Designing a minibinder against a four-helix bundle protein

The starting design was a 91-residue minibinder that lay with two helices and the loop between them against its target, a four-helix bundle protein from an Omnitrophica bacterium. All structures and binding outcomes here were predicted from computer models, not measured.

Target sequence, possibly one domain of the protein: MKVKDYKDLKIWQKGIEIADKIYTITDDFPKSELYGLTSQMRRAAVSVPSNIAEGFVRHYTKEYTQFLRLSLGSCAELETQLIISDKRKYVKNKKIEELIEDLNHEMRMLMSLVNSLSRDTSPESRGTNK

Starting binder: DDEDFSGLSKEERFNIFKSQIKKIADDDDVDDFSSPELFHLIRLAFKDINGYEDDEDEDEILKELSKAWKKLSKTHGPGKAIKKFLKLLES

Computed backbone of the complex, before any changes:
């Protein structure tokens, strides 16, 4: 079992798509944000698929789970930044609503994976009599 | 969380493995994932429960699981494939 290609993961592919859309949207931000919100959003967006890939190649459930949670945190950061961008009126079309929907879907998939990686049985939950 | 399954019989470990597969199959979002994604979860569950840590370790049972999964995932979407996979494990 030599699965080394995280490019087959839908969650990684979705992360790449989100990052690409963030670059497109932030191309239109004011130049005054170049080293502010633009830079911060691009970093958060790249982190999503990057952490998925890093966790995947580690081959250990605990590490994979930890990196999936880092990706989830980056999604939340990015959603916050998108909301700020909307309030600043940096993006005035339906693209921001679609992107927030994409991001929420990515977060649901990340949470599903984290849940699926947790094991049903622990010594405590098996009811050890001591 | 506790990943120590030492001290469990092979039958107990297999029952836990089937329970893990059922958890994946019952996920409302199961069809959002790719077939390789789901098999990665299956493989990790098998290795964790049986104590295998080496990615190069090709267990005979895991090879058979991989063959069964490839067959099912060729002809079914991910959710249906994992439910049929669970049915094979239960037979």
């Amino acid at each position: 079992m030599k699965v080394k290609d995280y490019k087959d993961l839908k969650i990684w592919q979705k992360g790449i798509e989100i990052a690409d859309k963030i670059y497109t949207i932030t191309d239109d931000f004011p130049k005054s944000e170049l080293y502010g919100l633009t830079s911060q959003m691009r970093r958060a967006a790249v982190s999503v698929p990057s952490n998925i890939a890093e966790g995947f190649v580690r081959h250990y459930t605990k590490e994979y789970t930890q990196f999936l949670r880092l990706s989830l945190g980056s999604c939340a950061e990015l959603e916050t930044q998108l909301i700020i961008s909307d309030k600043r009126k940096y993006v005035k079309n339906k693209k921001i609503e679609e992107l927030i929907e994409d991001l929420n879907h990515e977060m649901r998939m990340l949470m599903s994976l984290v849940n699926s990686l947790s094991r049903d049985t622990s010594p405590e939950s098996r009811g050890t009599n001591k | 969380d506790d990943e120590d399954f030492s001290g469990l019989s092979k039958e107990e470990r297999f029952n836990i493995f089937k329970s893990q597969i059922k958890k994946i199959a019952d996920d409302d979002d199961v069809d959002d994932f790719s077939s390789p994604e789901l098999f990665h979860l299956i493989r990790l569950a098998f290795k964790d429960i049986n104590g295998y840590e080496d990615d190069e370790d090709e267990d005979e049972i895991l090879k058979e699981l991989s063959k069964a999964w490839k067959k099912l995932s060729k002809t079914h979407g991910p959710g249906k494939a994992i439910k049929k996979f669970l049915k094979l494990l239960e037979s």

The binder's first helix ran beside target N115 to T121. In the following loop, D27 and D29 hydrogen-bonded to target S112, and F33 rested on target M109, S112 and L113. The second helix reached from target D8, L9 and K10 across to F56, T61 and Y64. Each variant was built on the best design so far, called the template. Mutated residues always belong to the binder, and the partners they touch belong to the target.

The first variant was E37→D/L41→A. E37 had packed against target L9 and K10 and hydrogen-bonded to the K10 and I11 backbone, while L41 had touched L113 and L117. With these mutations introduced, predicted affinity rose. D37 gave up only the I11 bond, and A41 retained L117. Binder Q20 left target R119 and, with binder I24, settled on S116. The smaller side chains may have allowed a closer seating, though neither was tested alone. This became the template.

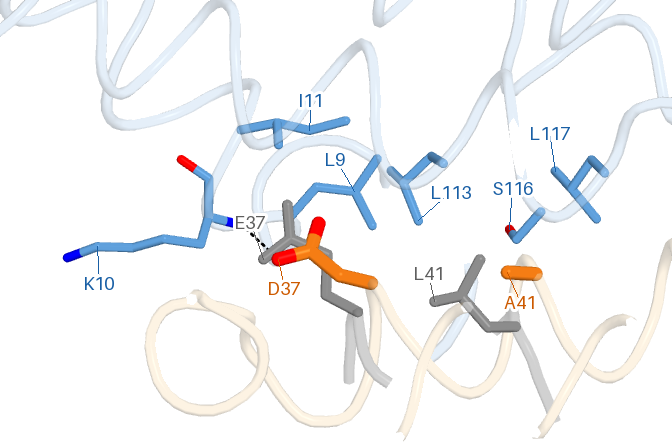
E37→D/L41→A, with old side chains gray, new ones orange, and target residues including L9, K10, L113 and L117 blue. Here and below, any dashes link polar atoms that lie close in one sampled model; a bond that most other predictions lack is treated as absent in the text.

In L8→A/D37→N/E56→M, L8 had touched target R126, D37 had held L9 and K10, and E56 had no steady partner. Relative to the template, the modelled interaction became much weaker. No reliable binding arrangement emerged. Removing the negative charge beside target K10 was one possible cause, but the mutations could not be separated.

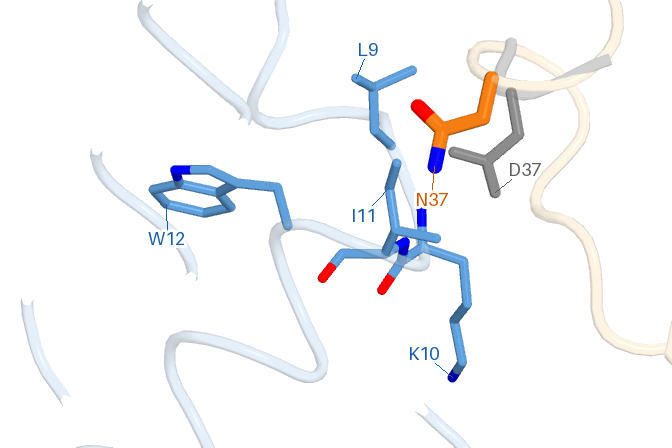
D37→N, overlaid on the template's pose, near target L9, K10, I11 and W12.

F33→Y/F39→L changed a ring that had nestled among target I11, M109, S112 and L113, and another with no lasting target contact. The predictions suggested a far less potent binder. Y33 kept only L113, hydrogen-bonding to its backbone, and L39 found no partner. The added hydroxyl may have suited this largely nonpolar patch poorly, or the loss of F39 may have disturbed the binder's own packing.

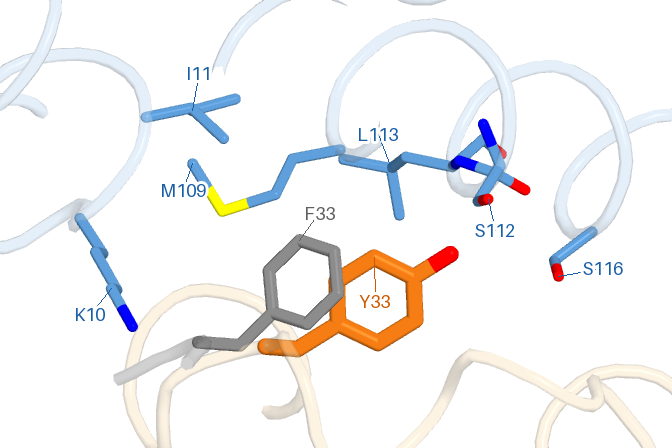
F33→Y beside target I11, M109, S112 and L113.

Next came D27→N/F33→Y/A45→E. D27 had hydrogen-bonded to target S112, F33 had occupied its nonpolar patch, and A45 had only grazed T61 and L117. Computed binding stayed about where it was, and the template was kept. In a shifted pose, N27 bonded to S116 and the S112 backbone, Y33 retained I11, M109 and L113, and E45 bonded to T61 and formed a salt bridge with R119. These gains were perhaps offset as the binder's N-terminal region let go of target R126 and T128.

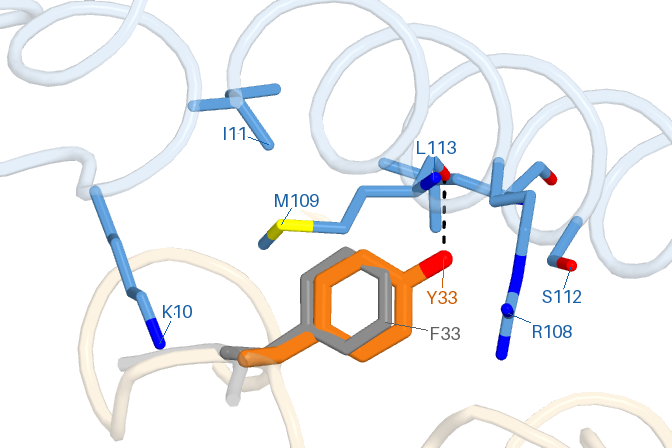
F33→Y among target I11, M109, S112 and L113.

In D29→L/F33→Y/L38→I, the template's D29 had formed a salt bridge with target R108, F33 had sat as before, and L38 had no regular partner. With these mutations in place, expected affinity fell. L29 lay on R108, M109 and S112, while Y33 packed on I11, M109 and L113 and bonded to the backbone of the last two. I38 stayed off the target. The new packing may not have repaid the lost charge pair and the cost of burying a hydroxyl.

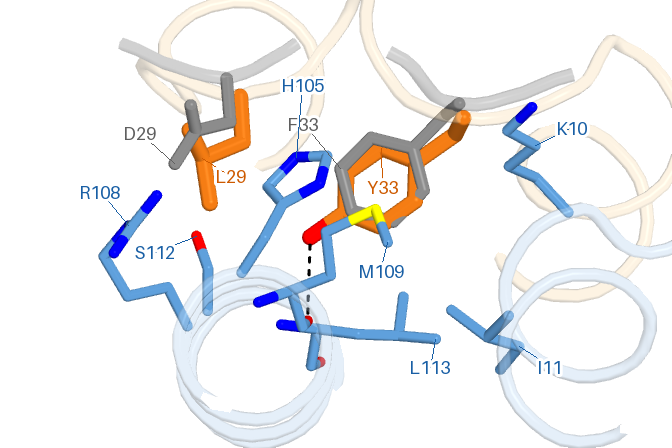
D29→L/F33→Y with target I11, R108, M109, S112 and L113.

F14→R/D27→N altered one residue without steady target contact and one that had bonded to target S112. Compared with the template, the predicted interaction was weaker. The pose shifted and N27 bonded to both S112 and S116, while R14 engaged nothing on the target. The new bonds did not explain the decline. Replacing an aromatic ring with a charge may have unsettled the first helix, whose N15 lost hold of target R126.

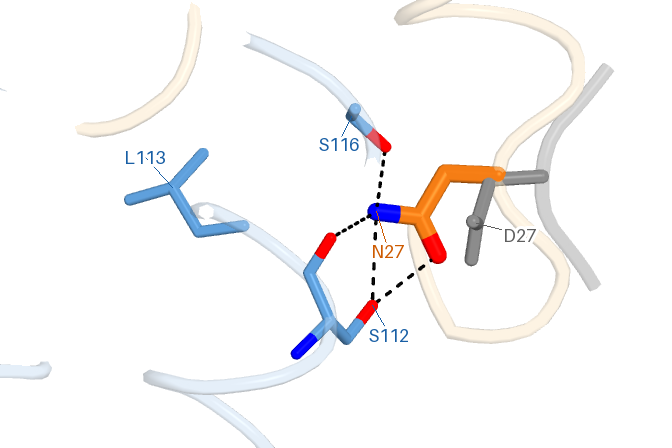
D27→N near target S112, L113 and S116, with the old binder laid onto the new pose.

In D32→E/P36→A, D32 had hydrogen-bonded to target H105 and packed against H105 and M109, and P36 had rested on D8. The pair appeared in the models to make the binder less potent. E32 preserved the bond but lost the packing, while A36 still touched D8. The shorter acid probably fitted more snugly, and proline may have helped organize the start of the second helix.

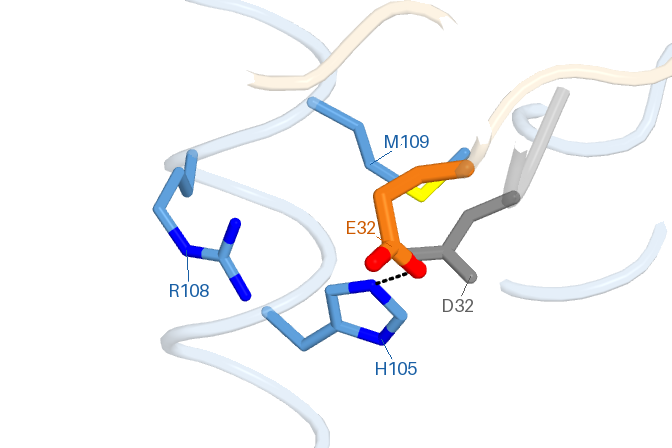
D32→E beside target H105, R108 and M109.

S6→I/P36→A/K47→N replaced a serine without a steady partner, the proline on target D8, and a lysine that had just brushed H59. Predicted binding went down. A36 again kept D8, I6 made no lasting contact, and N47 gained Y60 and a bond to the H59 backbone. These local contacts did not account for the drop. Both variants carrying P36→A had declined, hinting that proline's rigidity mattered.

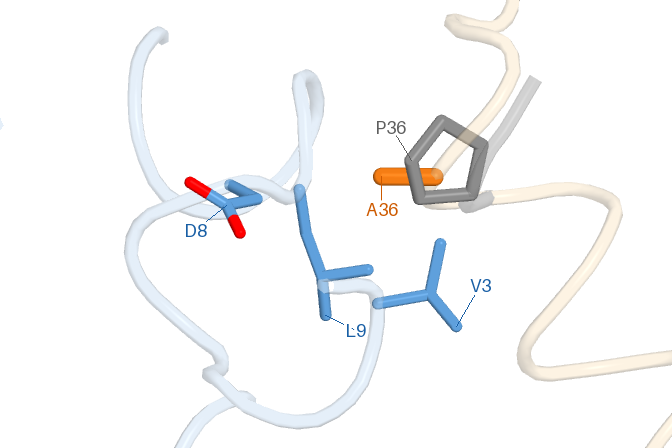
P36→A near target V3, D8 and L9.

D27→W/D37→Y/D48→L exchanged three acids for bulky side chains. D27 had bonded to target S112, D37 had held L9 and K10, and D48 had touched T61 and paired with R119. With this set introduced, computed affinity fell sharply. The binder could not be placed with any certainty. Crowding at small polar sites, together with lost attraction to K10 and R119, was a plausible reason.

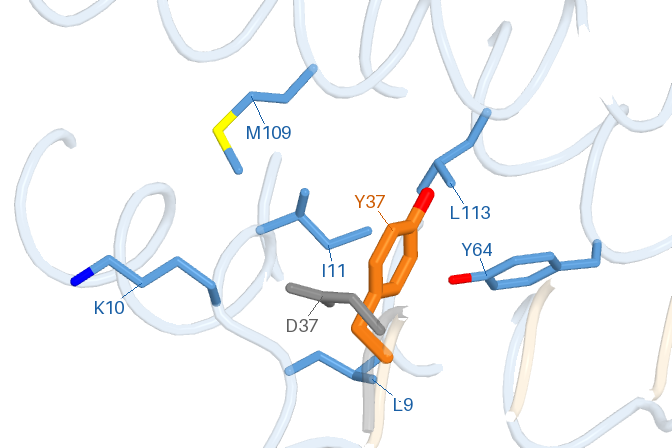
D37→Y, overlaid on the template's pose, near target L9, K10, I11 and L113.

In F33→Y/R43→M/L44→A, F33 had filled its usual patch, R43 had no steady partner, and L44 had packed on target Y60, T61 and Y64, its backbone bonding to T61. The modelled interaction was weaker than the template's. Y33 kept I11, M109 and L113, and M43 found no partner. A44 scarcely reached T61, and binder Y52 lost target Y60 and T61. Alanine was probably too small to support this aromatic part of the interface.

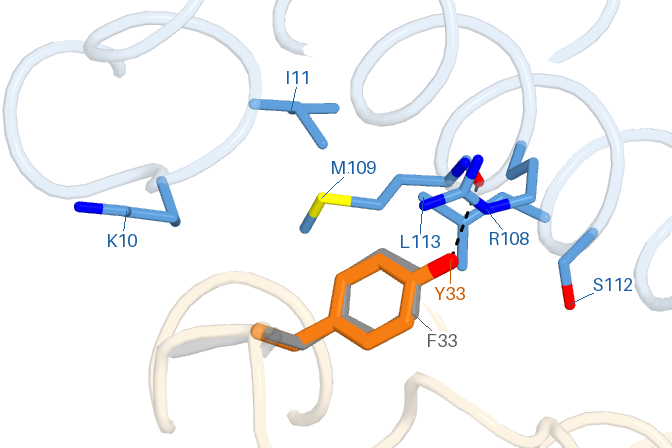
F33→Y against target I11, M109, S112 and L113.

I16→M/S34→H changed an isoleucine that had lain on target T121, S125 and R126, and a serine that had bonded to the D8 backbone. The result was expected to be a much less potent binder. M16 touched R119 instead, and H34 leaned on K10 without the serine's bond. Binder Q20 and A41 also lost target S116 and L117. Histidine may have been too large for a close backbone approach, although the methionine could also have contributed.

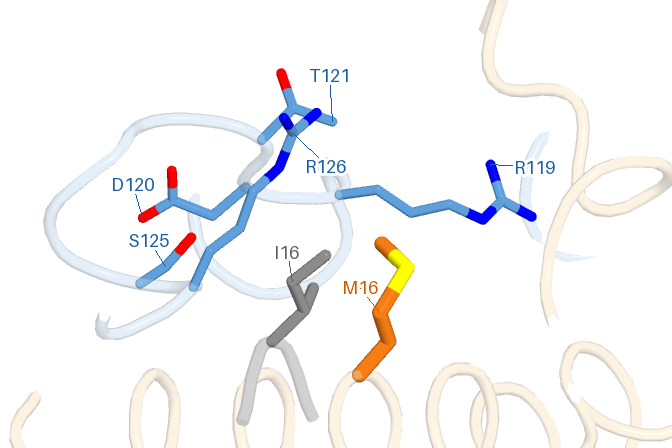
I16→M with target R119, T121, S125 and R126.

In D27→E/A41→E/D48→Q, D27 had bonded to target S112, A41 had touched L117, and D48 had met T61 and R119. Binding, as predicted, dropped steeply. There was no dependable pose to inspect. Pressing a charge against nonpolar L117 was likely unfavorable, and glutamine could not reproduce the salt bridge.

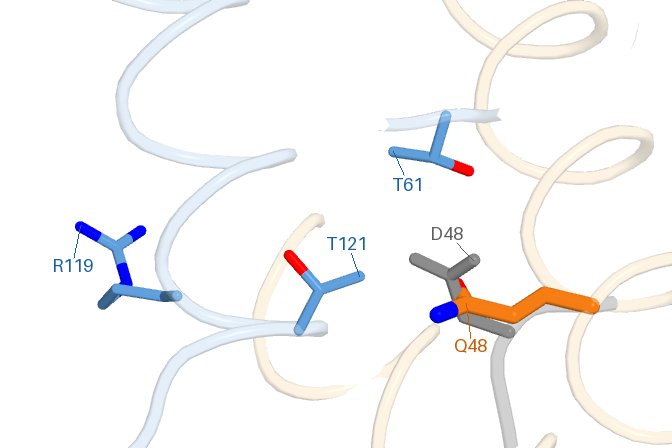
D48→Q near target T61, R119 and T121.

D29→F/A41→K/A45→P replaced the acid paired with target R108, the alanine on L117, and the alanine at the edge of T61 and L117. With these mutations, modelled affinity fell a long way. The complex had no convincing arrangement. Position 41 again carried a charge, now positive, and a mid-helix proline, lacking a backbone NH, may have distorted the second helix.

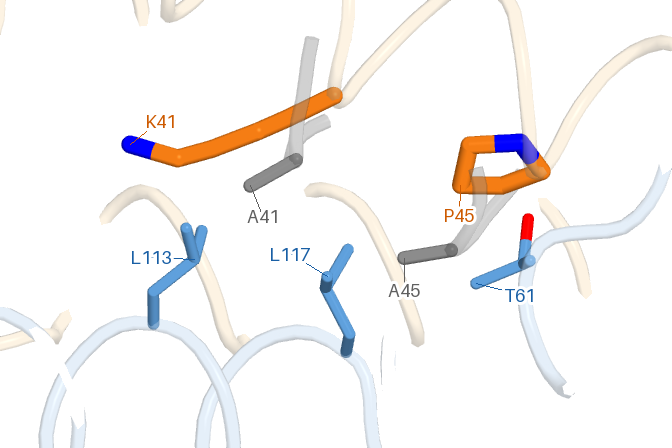
A41→K/A45→P beside target T61, L113 and L117.

In D27→N/D29→L/L62→Y, D27 had bonded to target S112, D29 had paired with R108, and L62, in the third helix, had no steady target contact. Relative to the template, the predicted interaction became stronger. The pose shifted, with N27 bonding to S112 and S116 and L29 packing on R108 and S112. Binder K47 reached target H59, and binder D48 bonded to the T61 backbone, while the R126 and T128 contacts were lost. Neither loop mutation had brought improvement in its earlier combinations, so the gain may have required both together, or an indirect effect of Y62, which stayed off the target. This became the new template.

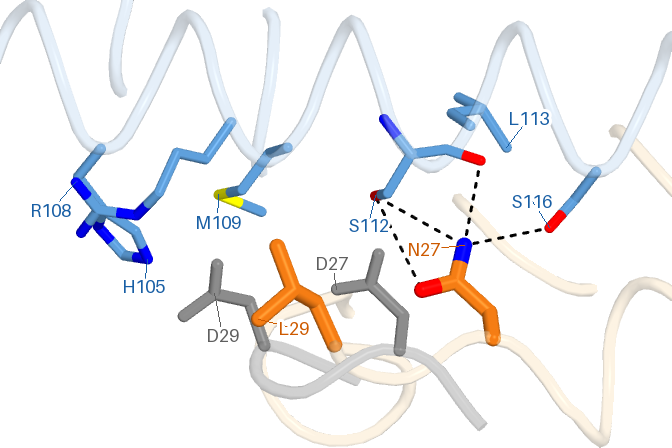
D27→N/D29→L with target R108, M109, S112 and S116.

L29→E/P36→L/L44→E changed residues that had packed on target R108 and S112, on D8, and on Y60, T61 and Y64, respectively. By prediction, this left the binder less potent. In a shifted pose, E29 formed a salt bridge with R108, L36 touched D8 and L9, and E44 bonded to T61 and touched Y64 and L117 but lost Y60. Binder N27 lost its bonds to target S116 and the S112 backbone. The restored charge pair may not have compensated for these losses and for an acid in nonpolar surroundings.

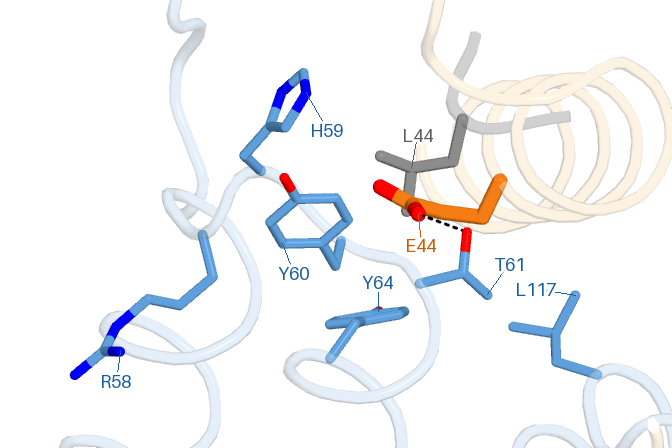
L44→E among target Y60, T61, Y64 and L117.

In Q20→L/L44→P, Q20 had bonded to the backbone of target S116, and L44 had rested on Y60, T61 and Y64. Computed binding went down greatly. The pose moved, L20 packed on S116 and L117 without the hydrogen bond, and P44 touched F56 and Y64. Binder K47 and G51 lost target H59 and Y60, consistent with proline disturbing the second helix.

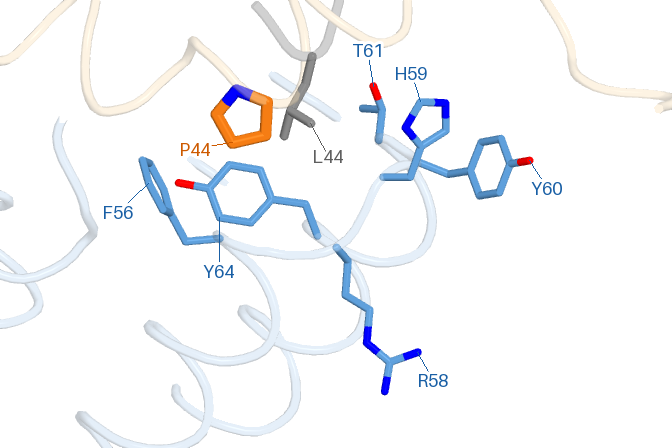
L44→P beside target F56, Y60, T61 and Y64.

The best design therefore carried E37→D/L41→A and D27→N/D29→L/L62→Y. It was predicted to bind far better than the starting design, with a confidently modelled interface.

Final binder: DDEDFSGLSKEERFNIFKSQIKKIADNDLVDDFSSPDLFHAIRLAFKDINGYEDDEDEDEIYKELSKAWKKLSKTHGPGKAIKKFLKLLES

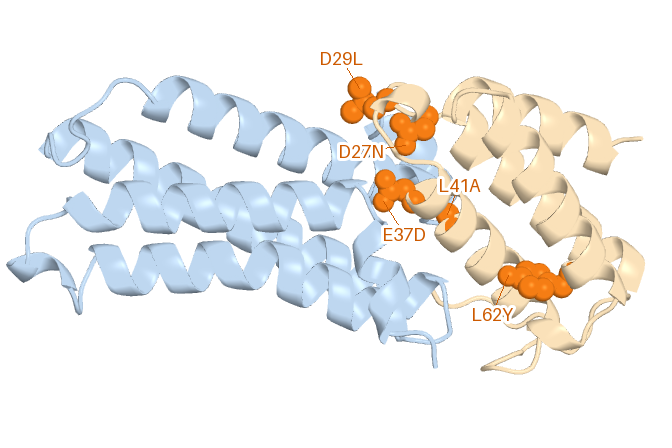
The final complex, with the target pale blue, the binder pale orange, and side chains that differ from the start as orange spheres.

Because mutations always came in groups, preferences at single positions remained inferences. The predictions favored two nonpolar anchors on the binder: phenylalanine at 33 on target I11, M109 and L113, and leucine at 44 on target Y60, T61 and Y64, with binder H40 nearby on target F56 and Y64. Around these they favored compact side chains: D32 at target H105, S34, P36 and D37 along target D8 to K10, and D48 at target T61. Along the target's S112 and S116, they favored hydrogen bonding from binder Q20, K23 and N27, with L29 against target R108, in a design that also carried Y62. Position 41 did best with alanine.

The predictions argued against charges at binder 41 or 44, proline in the middle of the second helix, bulky replacements for the small polar residues, and giving up P36 or the acid at 37. Tyrosine at 33 was at best tolerated, and contact with the target's tail at R126 and T128 appeared dispensable.